# Antibody substitutions against Avd

The target is the bacterial diversity-generating retroelement protein Avd: MAEDLKLVQKSYDLCQWMFAHTNKFPKSHRFSIAVRIEVLFLDFLEAVSLAEYRRNKLPLLQKADEQLFRLRLLVRLSHAMKFINTNSYEFAAQGLNELGRILGGLIKKQPAA

The starting antibody Fv, numbered sequentially along each chain: VH: QVQLQESGPGLVKPSETLSLTCTVSGFSISSGAWHWVRQAPGKGLEWLGVIFVSLGTTYNTPFTSRLTISVDTSKNQFSLKLSSVTAADTAVYYCARTEPNGLSHWGQGTLVTVSS VL: EIVLTQSPDFQSVTPKEKVTITCRASQSVSKLLHWYQQKPDQSPKLLIKHISELASGIPSRFSGSGSGTDFTLTINSLEAEDAATYYCQQTDSDTETFGQGTKLEIK

Here is the predicted structure of the unmutated complex.
């Protein structure tokens, strides 16, 4: 099974899960974190999906890796602020780490620019 | 490999405190999440609570006033204390570990009977 | 609190048949839904975590599916050793809950 197909499918699954949780974030004065997580995840999903159609995949994969780092940071902050519970945080952290391992493997396969 | 073993008195008098210890071997208790679950005779599973060693505890709602879960990292153990017990607290008590969210490792269980 | 209701409570089944057990949640559960097998006088054993991910060492005849409030455990070709009580569990909320259990017996 192709690793890039696996990456895109797992990214869709985690994205859907994440949006279900950001929908529950408090609206009043904490909304900025939910929006940032959602935008970062959409940008990540776009980058990994477009890489399937590009000959030179490396720039898109590296952009995705940067978005993933930012997602990890905001998910940790969301837990610290009590916007997600500890079980959900551990699931998200494991999911983001798995995406990172697949993405890292794909980056290693790319020819140097 | 990873083994969990419950220990404590099998008989507790009404109104007293039920106290159990789970000894963990083959793995450090300083990471992961550590649960207590019970099962009354002939009944289903009931979740009591969890301790995340660095992240705190969460208790099932009916038990918040009576239940304490704590950890002793030097002994690689975590414990349950349930105060003011009644016959309704008679059950097999299990300790369990998660990786994450699914309870992947369980103790053998210990029956605690609440009786005069 | 998220209440999990399993169906059926009890089922008598013939070896080699396909068995389906359902778990219905009172509120939406987002991925954090797990299945356990418990044989008489034994501790529960994790079968499936996160709806559909087989736990280590679990035979491929077991599978899980579902979303939202409706979840299913399937045993595709029942074996005699599968006679047990099965529980679903959600860990999506702060208060984790189990279903009431489904007992499978061999005809």
């Amino acid at each position: 099974m192709a690793e890039d197909l696996k990456l895109v499918q797992k990214s869709y699954d985690l994205c859907q899960w994440m949006f279900a949780h950001t929908n529950k974030f408090p609206k009043s004065h904490r909304f900025s974190i939910a929006v940032r997580i959602e935008v970062l995840f959409l940008d990540f999903l776009e980058a990994v999906s477009l890489a399937e159609y590009r000959r030179n995949k490396l720039p898109l994969l590296q952009k995705a890796d940067e978005q993933l780092f930012r997602l990890r940071l905001l998910v940790r902050l969301s837990h610290a602020m009590k916007f997600i519970n500890t079980n959900s945080y551990e699931f998200a952290a494991q999911g983001l780490n798995e995406l990172g391992r697949i993405l890292g493997g794909l980056i290693k396969k790319q020819p140097a620019a | 490999q990873v083994q969990l073993q419950e220990s404590g008195p099998g008989l507790v008098k009404p109104s007293e405190t039920l106290s159990l210890t789970c000894t963990v071997s083959g793995f450090s208790i300083s990471s992961g999440a550590w649960h207590w679950v019970r099962q009354a005779p002939g009944k289903g599973l009931e979740w009591l609570g969890v301790i995340f060693v660095s992240l705190g505890t969460t208790y099932n709602t009916p038990f918040t006033s009576r239940l304490t879960i704590s950890v002793d990292t030097s002994k690689n153990q975590f414990s349950l204390k349930l105060s003011s017990v009644t016959a309704a607290d008679t059950a097999v008590y299990y300790c369990a570990r998660t990786e994450p969210n699914g309870l992947s490792h369980w103790g053998q269980g210990t029956l605690v009977t609440v009786s005069s | 609190e998220i209440v999990l209701t399993q169906s059926p409570d009890f089922q008598s089944v013939t070896p080699k048949e396909k068995v389906t057990i359902t778990c219905r949640a009172s509120q939406s559960v987002s991925k954090l839904l797990h299945w356990y097998q418990q044989k008489p006088d034994q501790s529960p054993k994790l079968l499936i975590k996160h709806i559909s991910e087989l736990a280590s060492g679990i035979p491929s005849r077991f599978s899980g599916s579902g979303s939202g409030t409706d979840f299913t455990l399937t045993i595709n070709s029942l074996e005699a050793e599968d006679a047990a009580t099965y529980y679903c569990q959600q860990t999506d909320s702060d208060t984790e809950t189990f279903g009431q259990g489904t007992k499978l017996e061999i005809k």

All structures and outcomes here come from computation rather than experiment.

## The heavy-chain CDR-H2 loop

Step 1. Heavy-chain Phe52 rests against target Thr86 and Glu90, while heavy-chain Thr58 has no lasting target contact. How would you characterise the combined effect of Phe52 to Asn and Thr58 to Asn?

Prediction: Favourable; modelled binding improves, and both substitutions are carried forward. Asn52 hydrogen-bonds to target Glu90, and Asn58 still makes no stable contact. A polar partner may suit the carboxylate better than a ring does, though neither substitution is tested alone.

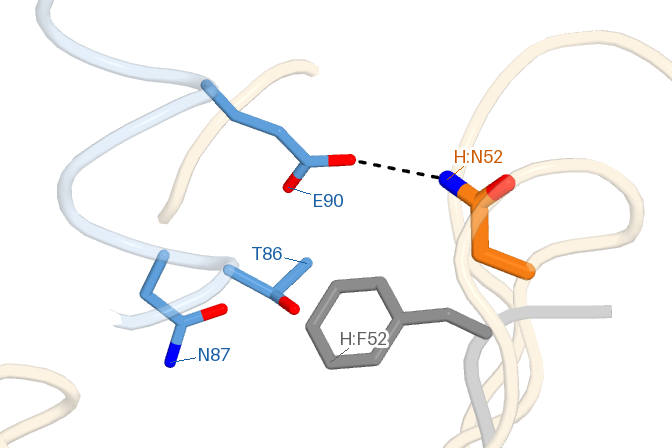
Heavy-chain Phe52 to Asn, with the old side chain gray, the new one orange, and target Thr86, Asn87 and Glu90 blue. Only one of the repeated predictions is pictured each time, with dashes for its possible hydrogen bonds; the discussion ignores those that don't recur across predictions.

## The light-chain CDR-L3 and CDR-L2 loops

Step 2. Light-chain Asp94 now only grazes target Asn85. What does Asp94 to Lys do to the strength of the complex?

Prediction: It is expected to weaken it. Lys94 also grazes Asn85, and light-chain Ser30 hydrogen-bonds to target Trp17 through its backbone instead of its side chain. The charge reversal may be responsible, but the contacts give no clear explanation.

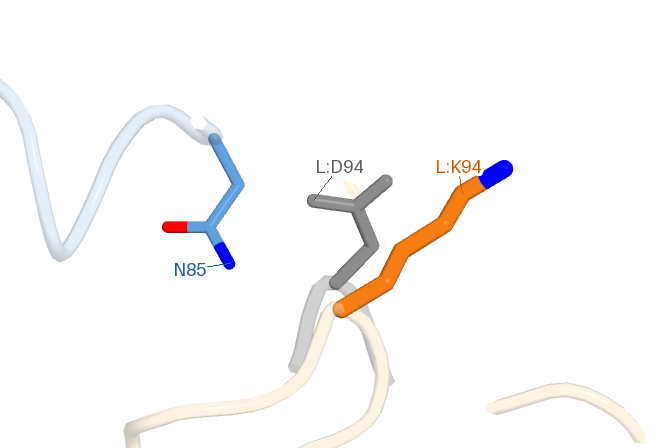
Light-chain Asp94 to Lys, beside target Asn85.

Step 3. The backbone of light-chain Thr91 hydrogen-bonds to target Asn87. Is the Thr91 to Tyr variant likely to gain or lose affinity?

Prediction: Likely to lose a great deal. No reliable bound arrangement emerges, perhaps because the large ring is hard to accommodate here.

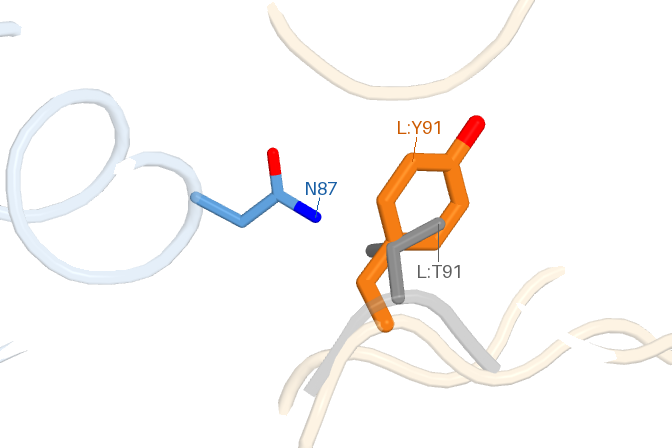
Light-chain Thr91 to Tyr, overlaid on the earlier design's pose, with target Asn87.

Step 4. Light-chain His50 lies against target Phe91. Should we expect His50 to Leu to leave binding intact, or change it?

Prediction: Expect a change for the worse. Leu50 still meets Phe91, light-chain Asp92 gains a hydrogen bond to target His21, and light-chain Ser30 again switches to a backbone bond with target Trp17. A flat ring may fit the target's phenylalanine better than a branched side chain.

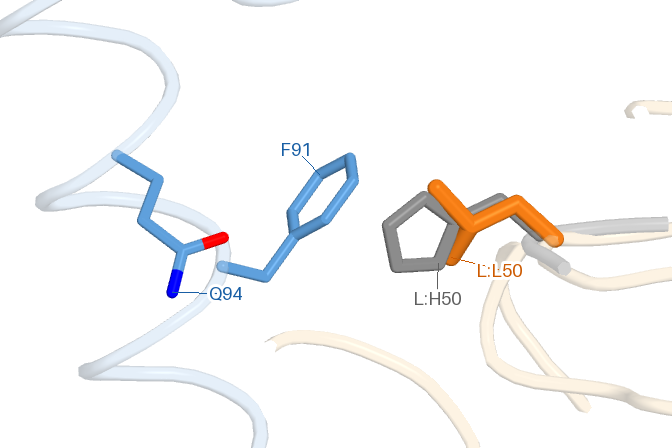
Light-chain His50 to Leu, near target Phe91 and Gln94.

## Around target Thr86, Asn87 and Glu90

Step 5. The best design so far is still that of step 1, where heavy-chain Asn52 hydrogen-bonds to target Glu90. In which direction does Asn52 to Arg shift affinity?

Prediction: Upward; affinity likely rises, and Arg52 is kept. It forms a salt bridge with target Glu90, hydrogen-bonds to Asn87 and lies against Thr86. Heavy-chain Leu55 loses contact with target Thr86, Tyr89 and Glu90, but arginine's reach and positive charge apparently more than compensate.

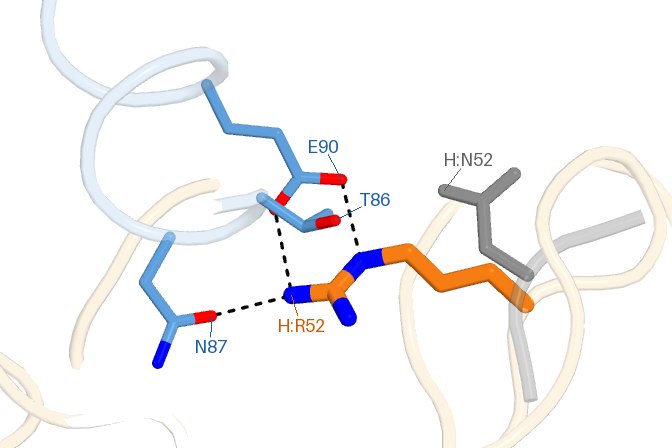
Heavy-chain Asn52 to Arg, with target Thr86, Asn87 and Glu90.

Step 6. Heavy-chain Arg52 engages target Thr86, Asn87 and Glu90, and the backbone of light-chain Asp92 bonds to target Asn85. How would you characterise the effect of Arg52 to Tyr with Asp92 to Thr?

Prediction: Very unfavourable; modelled binding suffers greatly. Tyr52 keeps the Thr86 and Asn87 contacts but has no salt bridge. Thr92 retains its backbone bond, and light-chain Asp94 gains a hydrogen bond to target Asn85. The missing charge pair is a plausible cause, although Thr92 may contribute.

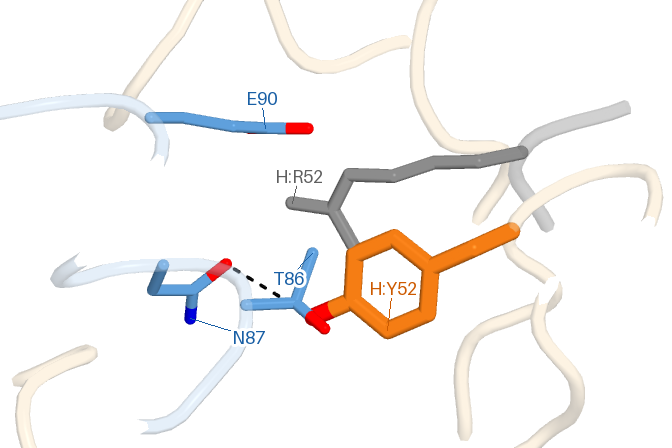
Heavy-chain Arg52 to Tyr, with target Thr86, Asn87 and Glu90.

Step 7. Starting again from those three arginine contacts, what does heavy-chain Arg52 to Leu do to the strength of the complex?

Prediction: It is expected to weaken it severely. The antibody cannot be placed on the target with confidence. Leucine's side chain offers neither charge nor hydrogen bonds, which probably matters at this polar patch.

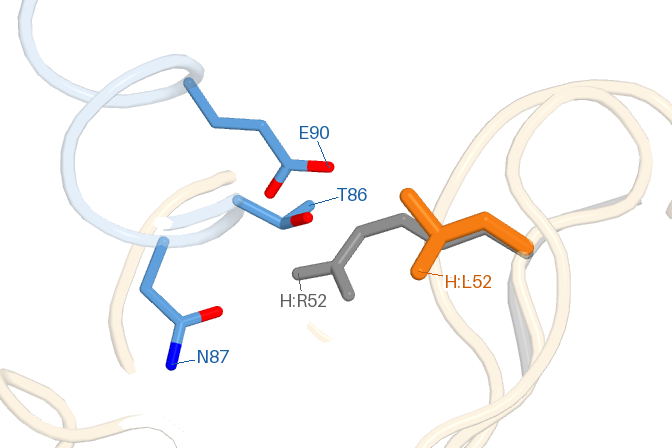
Heavy-chain Arg52 to Leu, with target Thr86, Asn87 and Glu90.

Step 8. Glutamine is polar but lacks the charge that heavy-chain Arg52 presents to target Glu90. Is the Arg52 to Gln variant likely to gain or lose affinity?

Prediction: Likely to lose a great deal. Gln52 touches and hydrogen-bonds to target Thr86 but no longer engages Asn87 or Glu90, while light-chain Thr91 adds packing against target Asn87. Polarity alone seems unable to replace arginine's length and charge.

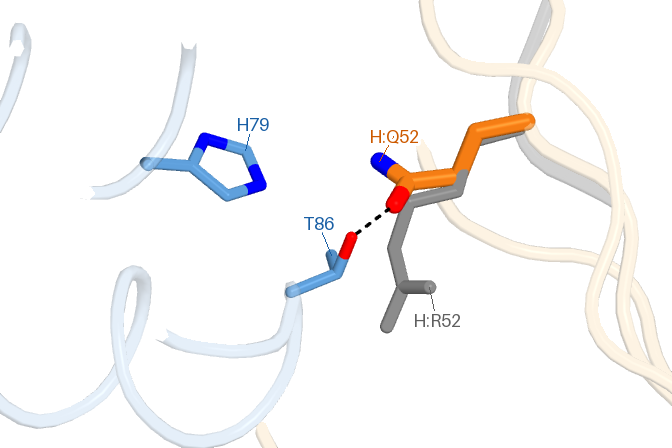
Heavy-chain Arg52 to Gln, the old binder overlaid on the new pose, with target His79 and Thr86.

Step 9. Heavy-chain Arg52 pairs with target Glu90, and light-chain Leu32 sits against target Asn87 and Phe91. Should we expect Arg52 to Lys with Leu32 to Gln to leave binding intact, or change it?

Prediction: Expect a change for the worse. Lys52 keeps all three of arginine's partners, salt bridge included, and heavy-chain Leu55 and Asn101 gain contacts. Gln32 touches Phe91 but loses Asn87. Poorer packing there, or lysine's more limited hydrogen bonding, could be the cost; this step cannot separate them.

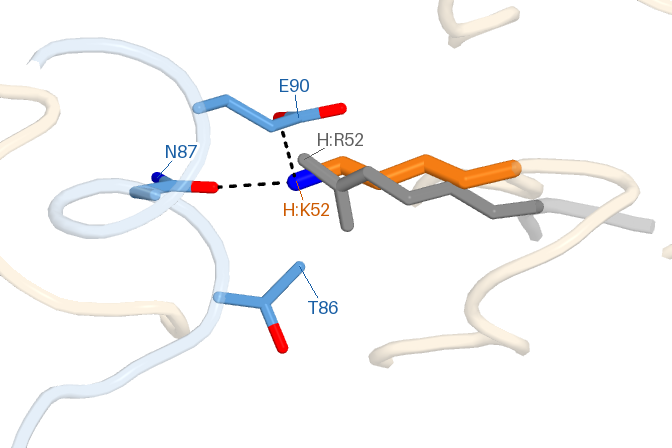
Heavy-chain Arg52 to Lys, with target Thr86, Asn87 and Glu90.

Step 10. Heavy-chain Pro100 rests on target Gln94, while heavy-chain Arg52 bridges to target Glu90. In which direction do Arg52 to Glu and Pro100 to Leu together shift affinity?

Prediction: Downward; affinity likely drops steeply. No dependable pose is found. Glu52 would probably repel target Glu90, and removing proline may also reshape CDR-H3.

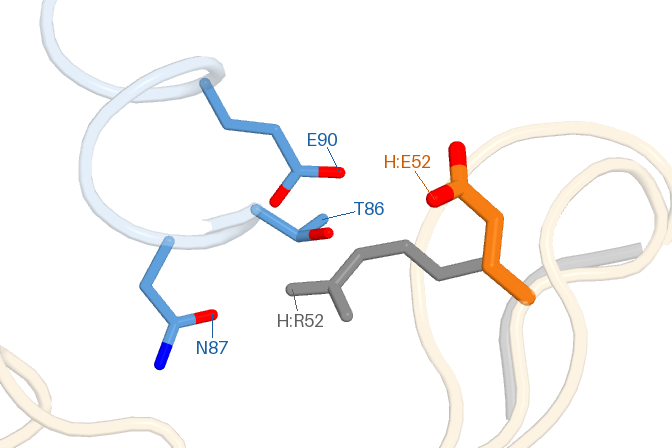
Heavy-chain Arg52 to Glu, overlaid on the earlier design's pose, with target Thr86, Asn87 and Glu90.

## CDR-H3, CDR-H2 and CDR-L3

Step 11. In the step 5 design, heavy-chain Glu99 has no lasting target contact. How would you characterise the effect of Glu99 to Arg?

Prediction: Neutral; modelled binding is about the same, and Glu99 stays. Arg99 finds no stable partner either, which may explain why reversing the charge is tolerated. Light-chain Ser93 and Asp94 gain contacts along target Asn85, Thr86 and Asn87 without evident benefit.

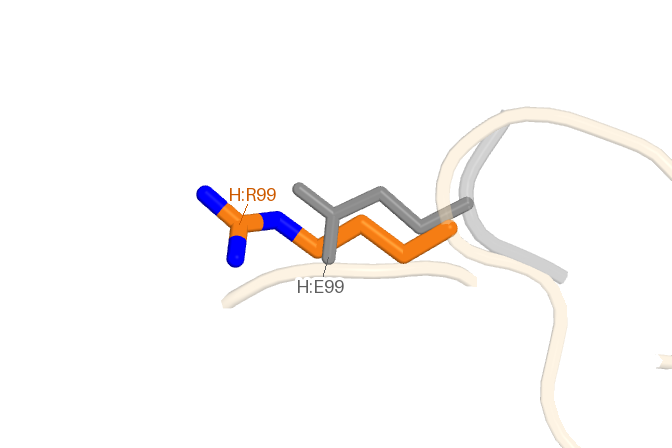
Heavy-chain Glu99 to Arg, with no target residue near enough to draw.

Step 12. Heavy-chain Leu55 lies against target His79, and light-chain Ser93 brushes target Asn85 and Asn87. What do Leu55 to Phe and Ser93 to Pro together do to the strength of the complex?

Prediction: They are expected to weaken it. Phe55 spreads across target His79, Thr86 and Tyr89, the Pro93 backbone bonds to target Asn87, and heavy-chain Pro100 and light-chain Asp94 add contacts. These gains do not explain the loss, which cannot be assigned to either substitution.

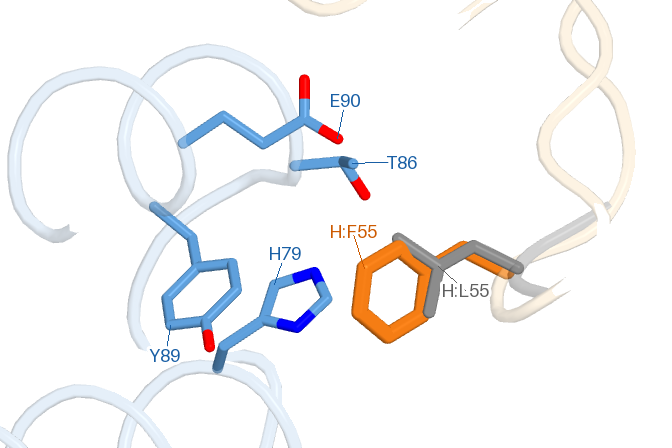
Heavy-chain Leu55 to Phe, with target His79, Thr86, Tyr89 and Glu90.

Step 13. Light-chain Asp92 bonds through its backbone to target Asn85, which light-chain Asp94 just skims. Is a variant with Asp92 to Tyr and Asp94 to Ser likely to gain or lose affinity?

Prediction: Likely to lose affinity. Tyr92 keeps the backbone bond and adds a hydrogen bond to target Lys24, while Ser94 remains in marginal contact. The contacts do not account for this, though, as in step 2, the loop may miss its negative charge.

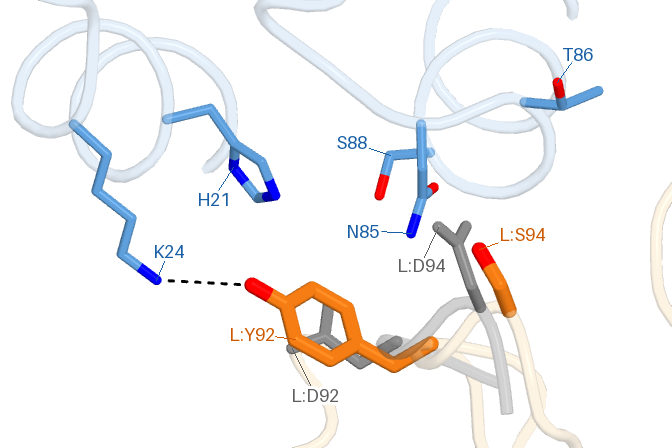
Light-chain Asp92 to Tyr and Asp94 to Ser, with target His21, Lys24, Asn85, Thr86 and Ser88.

Step 14. Heavy-chain Glu99 still lacks a stable target partner. Should we expect Glu99 to Asp to leave binding intact, or change it?

Prediction: Expect it to remain roughly intact, so the best design so far is unchanged. Asp99 only grazes target Gln94, consistent with a position that contributes little directly.

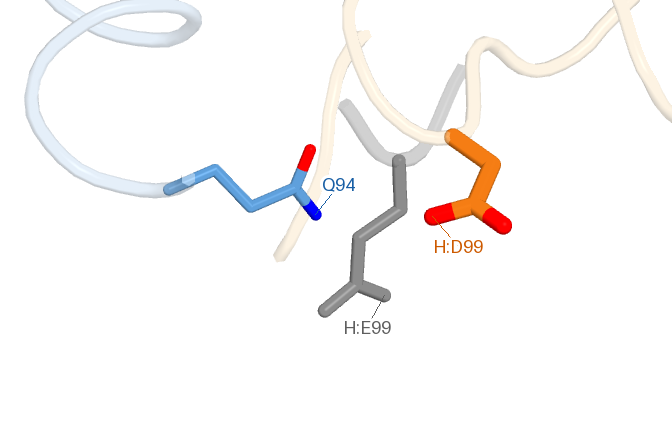
Heavy-chain Glu99 to Asp, near target Gln94.

## CDR-L1 and the target's Trp17 helix

Step 15. Light-chain Ser30 makes only glancing contact with target Trp17 and His21. In which direction does Ser30 to Leu shift affinity?

Prediction: Upward; affinity likely rises, and Leu30 is carried forward. It settles against target Ala20 and His21 while its backbone hydrogen-bonds to Trp17. Light-chain Ser93 and Asp94 also gain contacts, but the same gains brought no benefit in step 11. The likelier reason is that leucine covers helix surface that serine is too small to reach.

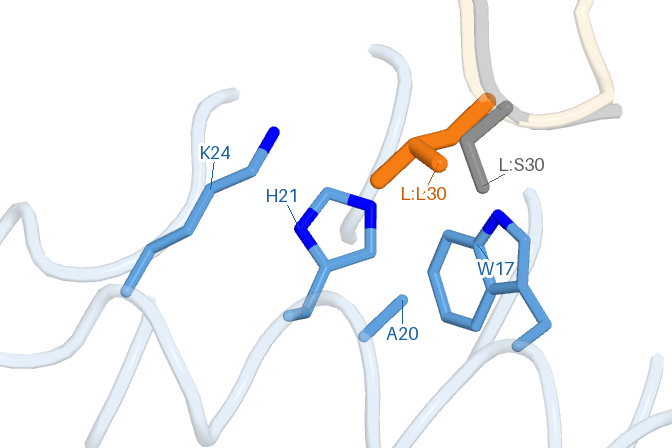
Light-chain Ser30 to Leu, with target Trp17, Ala20, His21 and Lys24.

## Where both chains meet target Asn87

Step 16. With light-chain Leu30 in place, the backbone of light-chain Thr91 still bonds to target Asn87. How would you characterise the effect of Thr91 to Tyr now?

Prediction: Very unfavourable; modelled binding suffers greatly. Tyr91 keeps the backbone bond and also presses against Asn87, so the contacts leave the loss unexplained. Together with step 3, it suggests that the ring is too bulky here.

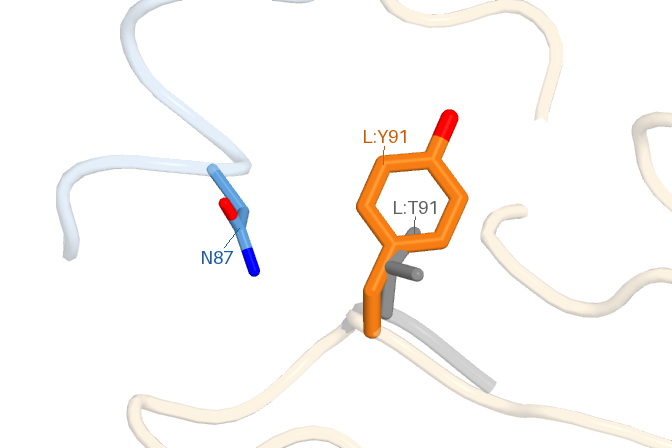
Light-chain Thr91 to Tyr, beside target Asn87.

Step 17. Heavy-chain Arg52 engages target Thr86, Asn87 and Glu90, and the backbone of light-chain Ser93 now bonds to that same Asn87. What do Arg52 to Tyr and Ser93 to Ala together do to the strength of the complex?

Prediction: They are expected to weaken it. Tyr52 keeps Thr86 and Asn87 but loses Glu90, and Ala93 loses the backbone bond. Light-chain Asp94 trades its packing and its bond to target Thr86 for a hydrogen bond to target Asn85. The absent salt bridge fits step 6, though either substitution could contribute.

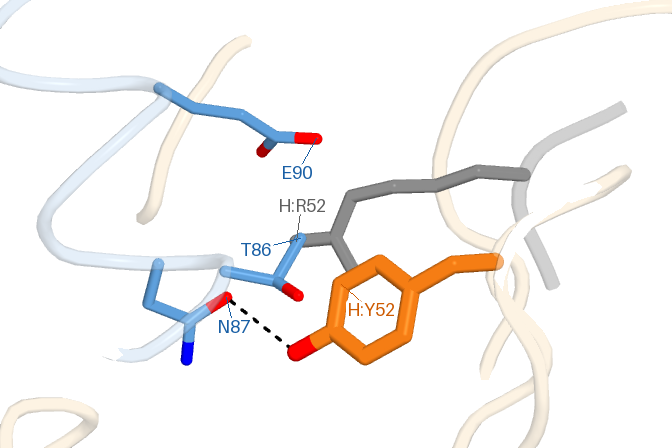
Heavy-chain Arg52 to Tyr, with target Thr86, Asn87 and Glu90.

## The whole interface

The best design overall comes from step 15 and is predicted to bind far better than the start. It carries heavy-chain Phe52 to Arg and Thr58 to Asn, and light-chain Ser30 to Leu.

Its sequence: VH: QVQLQESGPGLVKPSETLSLTCTVSGFSISSGAWHWVRQAPGKGLEWLGVIRVSLGTNYNTPFTSRLTISVDTSKNQFSLKLSSVTAADTAVYYCARTEPNGLSHWGQGTLVTVSS VL: EIVLTQSPDFQSVTPKEKVTITCRASQSVLKLLHWYQQKPDQSPKLLIKHISELASGIPSRFSGSGSGTDFTLTINSLEAEDAATYYCQQTDSDTETFGQGTKLEIK

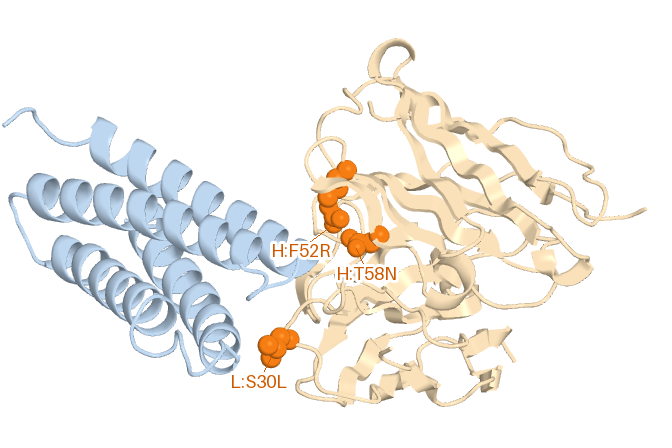
The final complex, with the target pale blue, the binder pale orange and side chains that differ from the start as orange spheres.

The predictions favour a long, positive side chain at heavy-chain position 52, where arginine pairs with target Glu90 and also reaches Thr86 and Asn87. They favour leucine over serine at light-chain position 30, against target Ala20 and His21. Target Phe91 is covered by light-chain Lys31, Leu32 and His50 and heavy-chain Pro100, with histidine preferred to leucine at light-chain position 50. Light-chain residues 91 to 94 and Glu96 supply hydrogen bonds, many involving backbone atoms, to target Asn85, Thr86 and Asn87.

The predictions argue against replacing heavy-chain Arg52 with a neutral or acidic residue, against tyrosine at light-chain position 91 and, more tentatively, against removing negative charge from CDR-L3. Heavy-chain position 99 tolerates either charge, and extra contacts alone do not ensure better predicted binding.